A phenylalanine in the C-terminal loop of the target, a bacterial HicB family protein, lay among side chains from both chains of the starting antibody Fv. The rest of the site took in a strand and one face of a helix. All structures and outcomes here were computed, so every change in binding is a prediction rather than a measurement.

Target sequence: MKAFKNTLQKGSVRYVVFKEKDTYFGVALEFNVVVEGASQIEAIVLLNEAVQGYLESARKSKLRPQVLNQSIESEYEKMWQVAQGNETKKRTTRLTKSPYVLSSGQFNLAFA

Starting Fv: VH: EVTLKESGPALVKPTQTLTLTCTFSGFSLDTSNYGVGWIRQPPGKALEWLANIASNDEKYYNPSLKNRLTISKDTSKNQVVLTMTNMDPVDTATYYCARVSYFRIDVWGQGTMVTVSS VL: DIQMTQSPSSLSASVGDRVTITCLASEDVDFFLAWYQQKPGKAPKLLIYATQLLQSGVPSRFSGSGSGTDYTLTISSLQPEDFATYYCQQFRSGLMTFGGGTKVEIK

Folding the sequences together gives this model.
Amino acid sequence: MKAFKNTLQKGSVRYVVFKEKDTYFGVALEFNVVVEGASQIEAIVLLNEAVQGYLESARKSKLRPQVLNQSIESEYEKMWQVAQGNETKKRTTRLTKSPYVLSSGQFNLAFA
Amino acid sequence: EVTLKESGPALVKPTQTLTLTCTFSGFSLDTSNYGVGWIRQPPGKALEWLANIASNDEKYYNPSLKNRLTISKDTSKNQVVLTMTNMDPVDTATYYCARVSYFRIDVWGQGTMVTVSS
Amino acid sequence: DIQMTQSPSSLSASVGDRVTITCLASEDVDFFLAWYQQKPGKAPKLLIYATQLLQSGVPSRFSGSGSGTDYTLTISSLQPEDFATYYCQQFRSGLMTFGGGTKVEIK
Repeated sequence: MKAFKNTLQKGSVRYVVFKEKDTYFGVALEFNVVVEGASQIEAIVLLNEAVQGYLESARKSKLRPQVLNQSIESEYEKMWQVAQGNETKKRTTRLTKSPYVLSSGQFNLAFA
Repeated sequence: EVTLKESGPALVKPTQTLTLTCTFSGFSLDTSNYGVGWIRQPPGKALEWLANIASNDEKYYNPSLKNRLTISKDTSKNQVVLTMTNMDPVDTATYYCARVSYFRIDVWGQGTMVTVSS
Repeated sequence: DIQMTQSPSSLSASVGDRVTITCLASEDVDFFLAWYQQKPGKAPKLLIYATQLLQSGVPSRFSGSGSGTDYTLTISSLQPEDFATYYCQQFRSGLMTFGGGTKVEIK
């Protein structure tokens, strides 16, 4: 089965937001985009804006799909999987959101 | 300056199909990260989102109305078209088109009133 | 489908009052929440997006806050031009839902 694949026209990018010490970080996994903010809200907004800029640049330059489907750092993939355990606990298990990962989701590239 | 303007019939009979056109200027729907959406408001009532179309032609519909709505775009004319089938008097409302981005609806048209009656 | 419950449905206030309007989402909207102002006969106008960010040209007396399912719009000192109806709106996952509105009237 084919892994998740983004094109210049459609797809989604997974994100996580986490805190280390006093800094909030946002990561867009398939783009390897990392931002930092002073709060969770700032990190999410700055990350979305960075994703939009990355995608706009890729579209204008007609870049190859690989730039939208990069190899994901194992640390960020682990964070995503932990956060998805929190998402799936609504059906089978009771897990609380890790203090390490504060937010996770997907940005729909249709509006990015 | 970004503008959007709605056009279409002011009066529609029950069971007919409504077709509304949004003509916009000041941004591109094929080279930007924006979309265009439709929102309606019955007289004296709350706003209700209908549909969005993104620059990549991806479409999103209000789930309760999905089987009655079709949205499309013509980027060469800077137009977006909404079609709503099987109109009923409860669909009487002001219909707005608007520019949409991920966190917000930042520019609205003036709206067009559509009355559905015999 | 995420439902937005807005309260109160209406309120009366005087110029200079602090006004607070709340929105409760049926699911976590992860800060993807906006506030709109609408005056009679006019299209809505964006005030706040991403929970707390002011749209350009919006006075600083408007502020937003919240997280998860609970969100608040605050007007710190009500002005005559602020008598209007206010709507919250979520935009998580590409589908939009508006609250029922809060009408702010002069006392």

With each chain numbered sequentially, that phenylalanine was target F111, and it met heavy-chain N52, A54, Y60, V100 and Y102 and light-chain F91. Light-chain CDRs L1 and L2, together with heavy-chain F103, covered I41, I44 and V45 on the target helix. Each mutant was compared with the reference, the best design up to that point.

The first mutant combined heavy-chain N33D and Y102F with light-chain D30E and F32Y, and ranked worse than the start. Heavy-chain N33 had hydrogen-bonded to target R59, and heavy-chain Y102 to the backbone of target N108. Light-chain D30 had bonded to target Y15 and S103, while light-chain F32 lay against target F107. The mutant could not be placed reliably, leaving the cause unresolved.

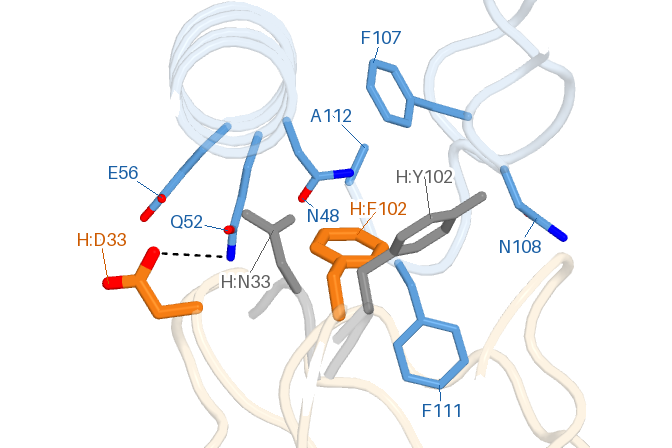
Heavy-chain Y102F and N33D near target N48, Q52, N108 and F111, with old side chains gray, new ones orange and target residues blue. Throughout, dashed lines are the polar contacts of just the one model drawn; some don't hold up in repeat predictions, and the text doesn't count them.

Heavy-chain G35R with light-chain A50F, L53I and R92Q also lowered computed binding. The glycine had grazed target F111 and the alanine target I41 and V45, while the leucine rested on V45 and the arginine bonded to the backbone of target S104. Enlarging two small residues may have crowded the interface, but no dependable structure showed this.

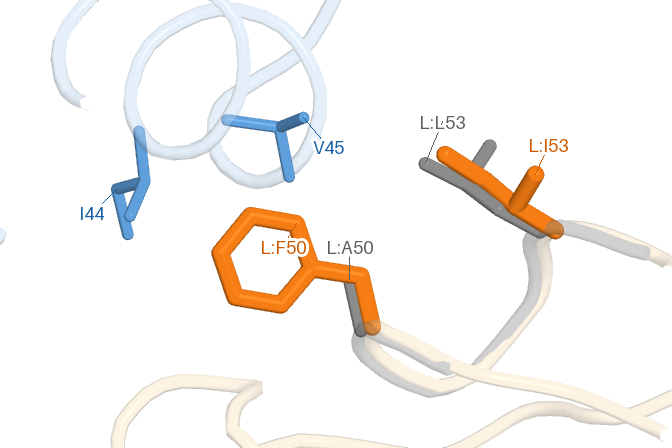
Light-chain A50F and L53I, laid onto the earlier design's pose, beside target I44 and V45.

Heavy-chain N33Y, in CDR-H1, ranked better and became the reference. The tyrosine kept the asparagine's packing against target Q52 and A112 but not its hydrogen bond to R59. Instead, the backbone of heavy-chain S32 bonded to target R59, and heavy-chain T31 settled against target R59 and K60. The larger ring probably seated the loop better along the helix, outweighing losses that included the hydrogen bonds of light-chain D30.

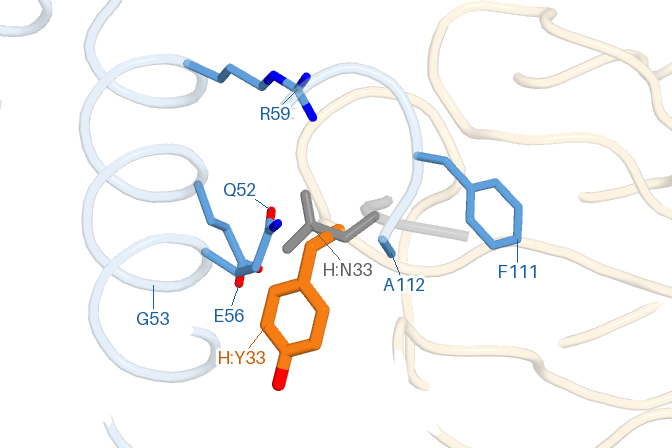
Heavy-chain N33Y among target Q52, E56, R59 and A112.

Light-chain M96Y, in CDR-L3, was expected to reduce affinity. The methionine had made no lasting contact with the target, and the tyrosine only brushed target F111. Meanwhile heavy-chain T31 lost target R59 and light-chain L53 lost target E42, suggesting that the added bulk disturbed the fit for little return.

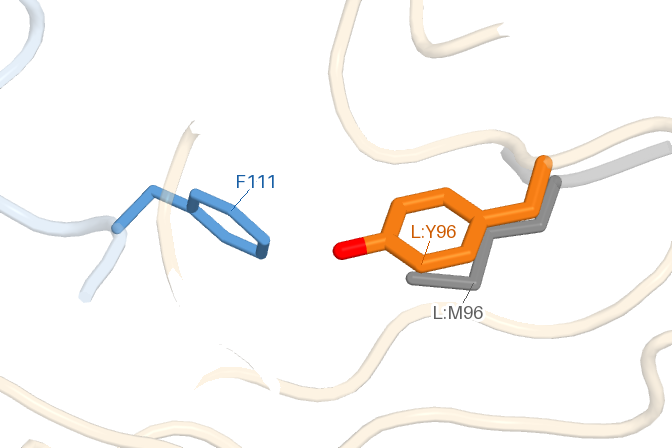
Light-chain M96Y beside target F111.

With heavy-chain R104A, in CDR-H3, computed binding went down sharply. The arginine had formed a salt bridge with target E49, which a short, uncharged alanine could not supply. Heavy-chain T31 and S55 also lost contact with target R59, so the charge pair may have helped hold the heavy chain against the helix.

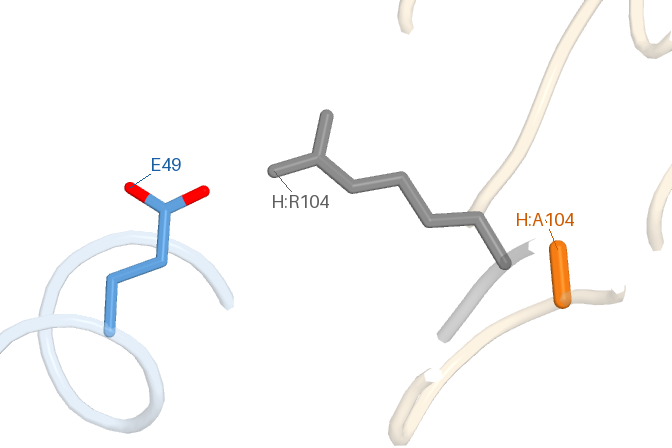
Heavy-chain R104A opposite target E49.

Light-chain Q52Y, in CDR-L2, ranked worse. The tyrosine preserved the packing against target I41 and added a hydrogen bond to target S39, but light-chain F31 parted from target I44 and light-chain L53 from I41. The new bond apparently did not repay the hydrophobic contact lost by its neighbours.

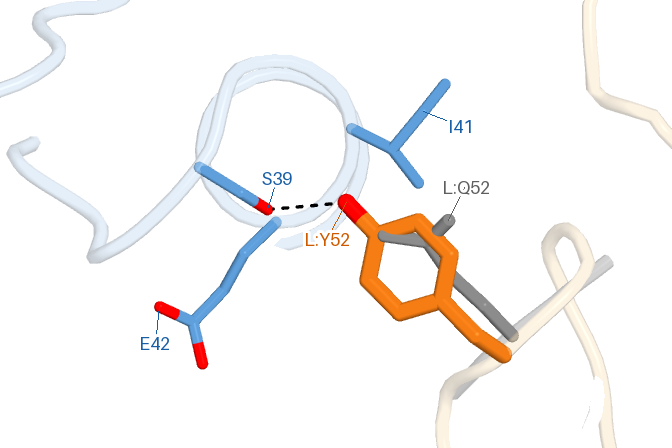
Light-chain Q52Y with target S39, I41 and E42.

The heavy-chain pair T31D and Y33R was expected to weaken affinity. The aspartate gave up the threonine's contacts with target R59 and K60, despite its complementary charge, and the arginine merely skimmed target Q52 and F111. The salt bridge to target E49 also disappeared. Gains elsewhere, including contact with target I44, seemed not to compensate, although neither replacement could be blamed individually.

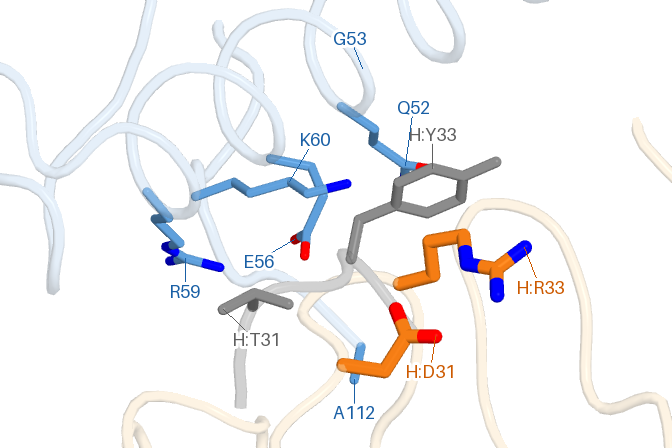
Heavy-chain Y33R and T31D alongside target Q52, E56, R59 and K60.

Light-chain L53S ranked far worse than the reference. This CDR-L2 leucine had covered target I41, E42 and V45, whereas the serine held none of them. Heavy-chain contacts with target R59 and K60 were lost too, although others formed. A small polar side chain was probably a poor cover for this largely hydrophobic patch.

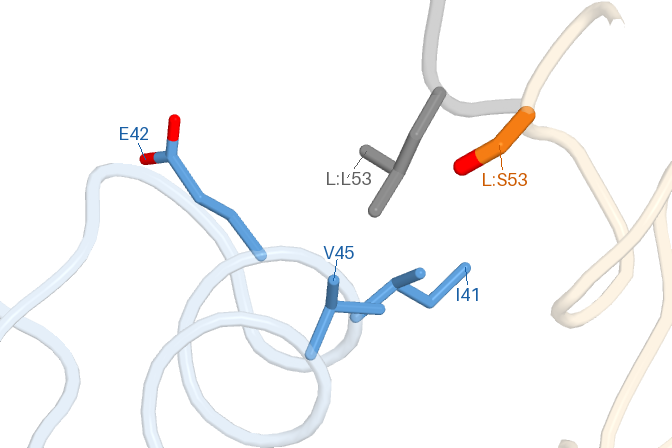
Light-chain L53S facing target I41, E42 and V45.

Computed binding fell when heavy-chain N52Y and Y102V were made together. The new CDR-H2 tyrosine packed against target F111, which the asparagine had only grazed. In CDR-H3, however, valine made only faint contacts where tyrosine had engaged target N48, F107, A112 and the N108 backbone. The Fv shifted on the target, plausibly because valine could not fill the space left by the ring.

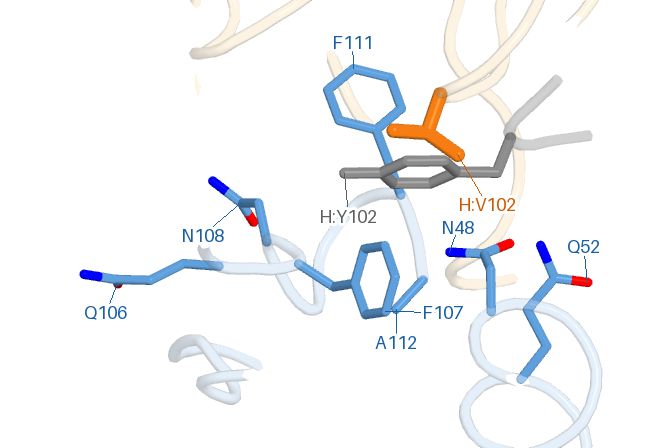
Heavy-chain Y102V among target N48, F107, N108 and F111.

A mutant carrying heavy-chain T31N, Y33L, N56D and Y102F was expected to reduce affinity greatly. The original residues had reached across the site, from target N48, Q52, R59 and K60 in the helix to the backbones of target Q9 and N108. No trustworthy arrangement of the complex emerged, so the loss could not be apportioned.

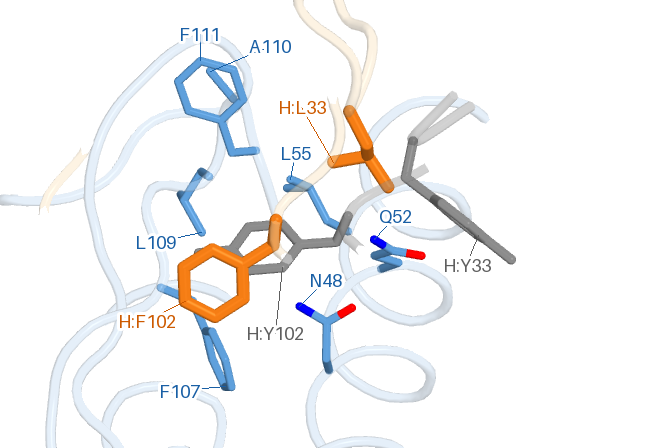
Heavy-chain Y102F and Y33L near target N48, Q52, L55 and F111.

Heavy-chain Y33F with light-chain F91Y likewise ranked far worse. One removed a hydroxyl from the ring lying against target Q52 and A112, and the other added one at the edge of target F111. Either could have upset the local balance of polar and nonpolar groups, but the model was too uncertain to explain the result.

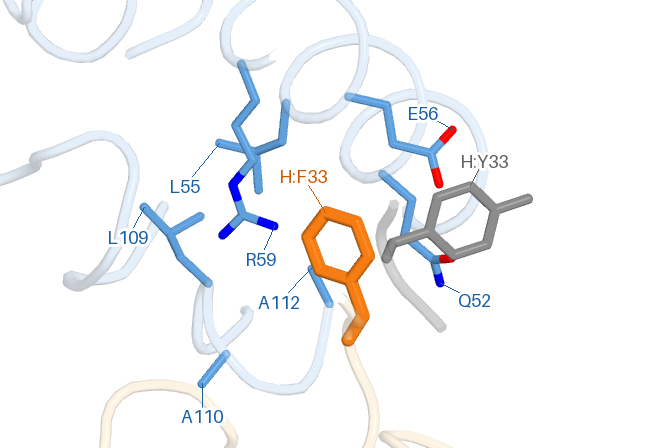
Heavy-chain Y33F with target Q52, L55, E56 and A112.

Heavy-chain Y60F and Y102F together sent computed binding steeply down. The first tyrosine had lain against target F111, and the second had bonded to the backbone of target N108. Since both rings remained, one or both hydroxyls presumably mattered, though the mutant's own contacts could not be established.

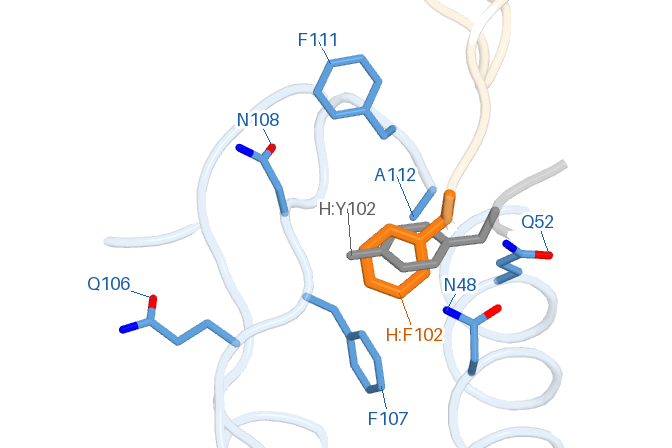
Heavy-chain Y102F beside target N48, F107, N108 and A112.

Pairing heavy-chain S101D with light-chain L53I ranked far worse. The serine had lightly touched target F111 and A112, and the leucine had covered the patch around target V45. A charge near the phenylalanine or a β-branched side chain against the helix might have been responsible, but without a reliable pose both remained conjecture.

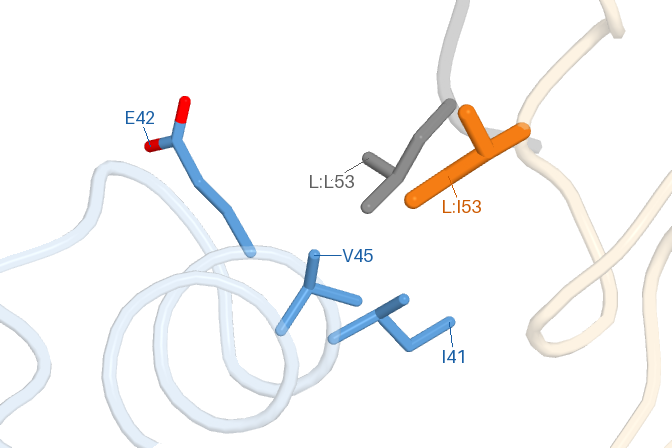
Light-chain L53I next to target I41, E42 and V45.

Light-chain F32Y and G94K were expected to enhance affinity, and both joined heavy-chain N33Y in the reference. Neither position had been in sustained contact with the target in the preceding reference. Now the CDR-L1 tyrosine brushed target Y15, and the CDR-L3 lysine lay against target F111. Lysine's long aliphatic stem can suit an aromatic ring and may explain the gain, although that replacement was not tested alone.

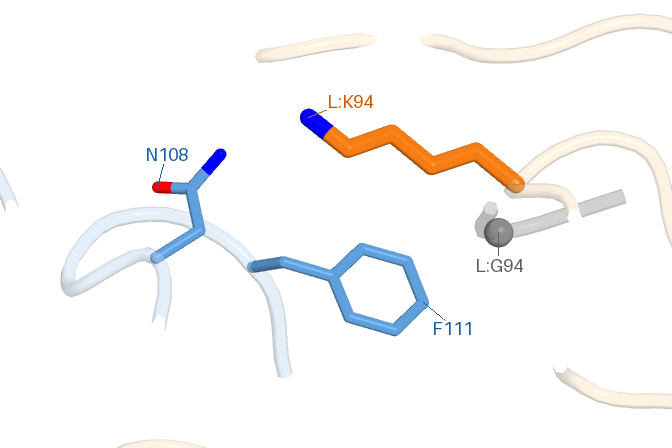
Light-chain G94K near target N108 and F111.

With light-chain V29I, L53M, L95P and M96Y, computed binding went up, and all four were kept. Light-chain M53 still covered target E42 and V45, though not I41, and light-chain Y96 grazed target A112, while the other two positions stayed off the target. Heavy-chain D30, Y33 and Y34 gained contacts with target Q9, E56 and Q52, respectively. Heavy-chain Y102 lost its bond to target N108, and heavy-chain R104 its salt bridge. The benefit may therefore have been an indirect reseating of the loops. Having ranked worse alone, M96Y either behaved differently in this setting or was outweighed by its companions.

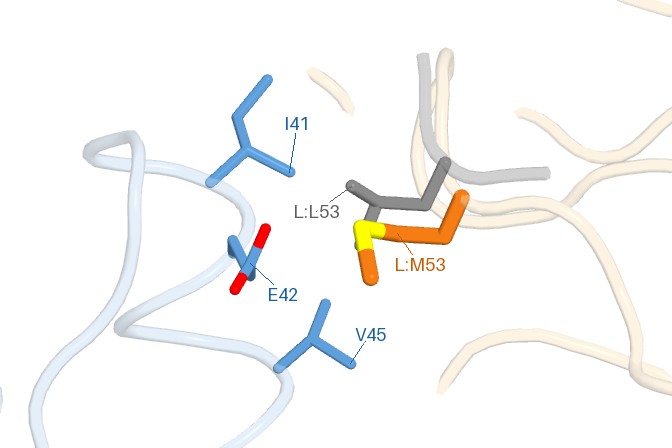
Light-chain L53M beside target I41, E42 and V45.

This mutant was the best overall and ranked far better than the start, with a confidently predicted interface. It carried heavy-chain N33Y and light-chain V29I, F32Y, L53M, G94K, L95P and M96Y.

Final Fv: VH: EVTLKESGPALVKPTQTLTLTCTFSGFSLDTSYYGVGWIRQPPGKALEWLANIASNDEKYYNPSLKNRLTISKDTSKNQVVLTMTNMDPVDTATYYCARVSYFRIDVWGQGTMVTVSS VL: DIQMTQSPSSLSASVGDRVTITCLASEDIDFYLAWYQQKPGKAPKLLIYATQMLQSGVPSRFSGSGSGTDYTLTISSLQPEDFATYYCQQFRSKPYTFGGGTKVEIK

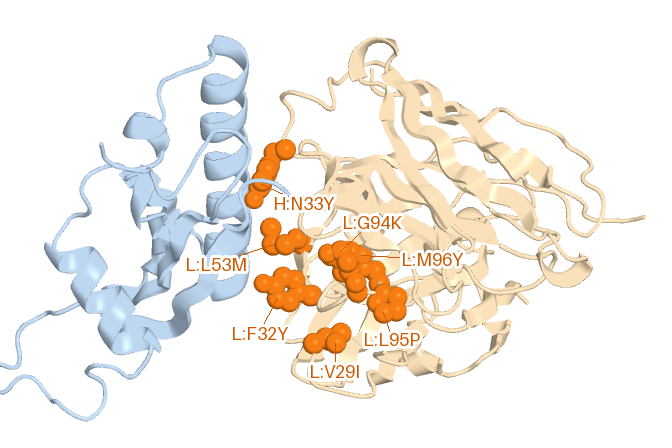
The whole final complex, with the target pale blue, the binder pale orange and side chains that differ from the start as orange spheres.

Taken together, the predictions favored a binder that spanned the target's helix and C-terminal segment with tyrosines. Heavy-chain Y33, the only improvement isolated by a single replacement, finally touched target Q52, L55, E56, L109 and F111 and bonded to the N108 backbone. Heavy-chain Y102 met target N48, F107 and F111. Every mutant that replaced either tyrosine ranked lower, even with phenylalanine, though always alongside other changes.

On the helix, the predictions favored leucine or methionine at light-chain 53 over target V45, glutamine rather than tyrosine at light-chain 52, and CDR-H1 lying close to target R59 and K60. Arginine was strongly preferred to alanine at heavy-chain 104, although its salt bridge to target E49 did not persist. Light-chain K94 offered a further hold through the backbone of target A112. The clearest changes to avoid were serine at light-chain 53 and alanine at heavy-chain 104. More tentatively, the predictions disfavored new charges in the heavy-chain loops, which appeared only in combinations that ranked worse.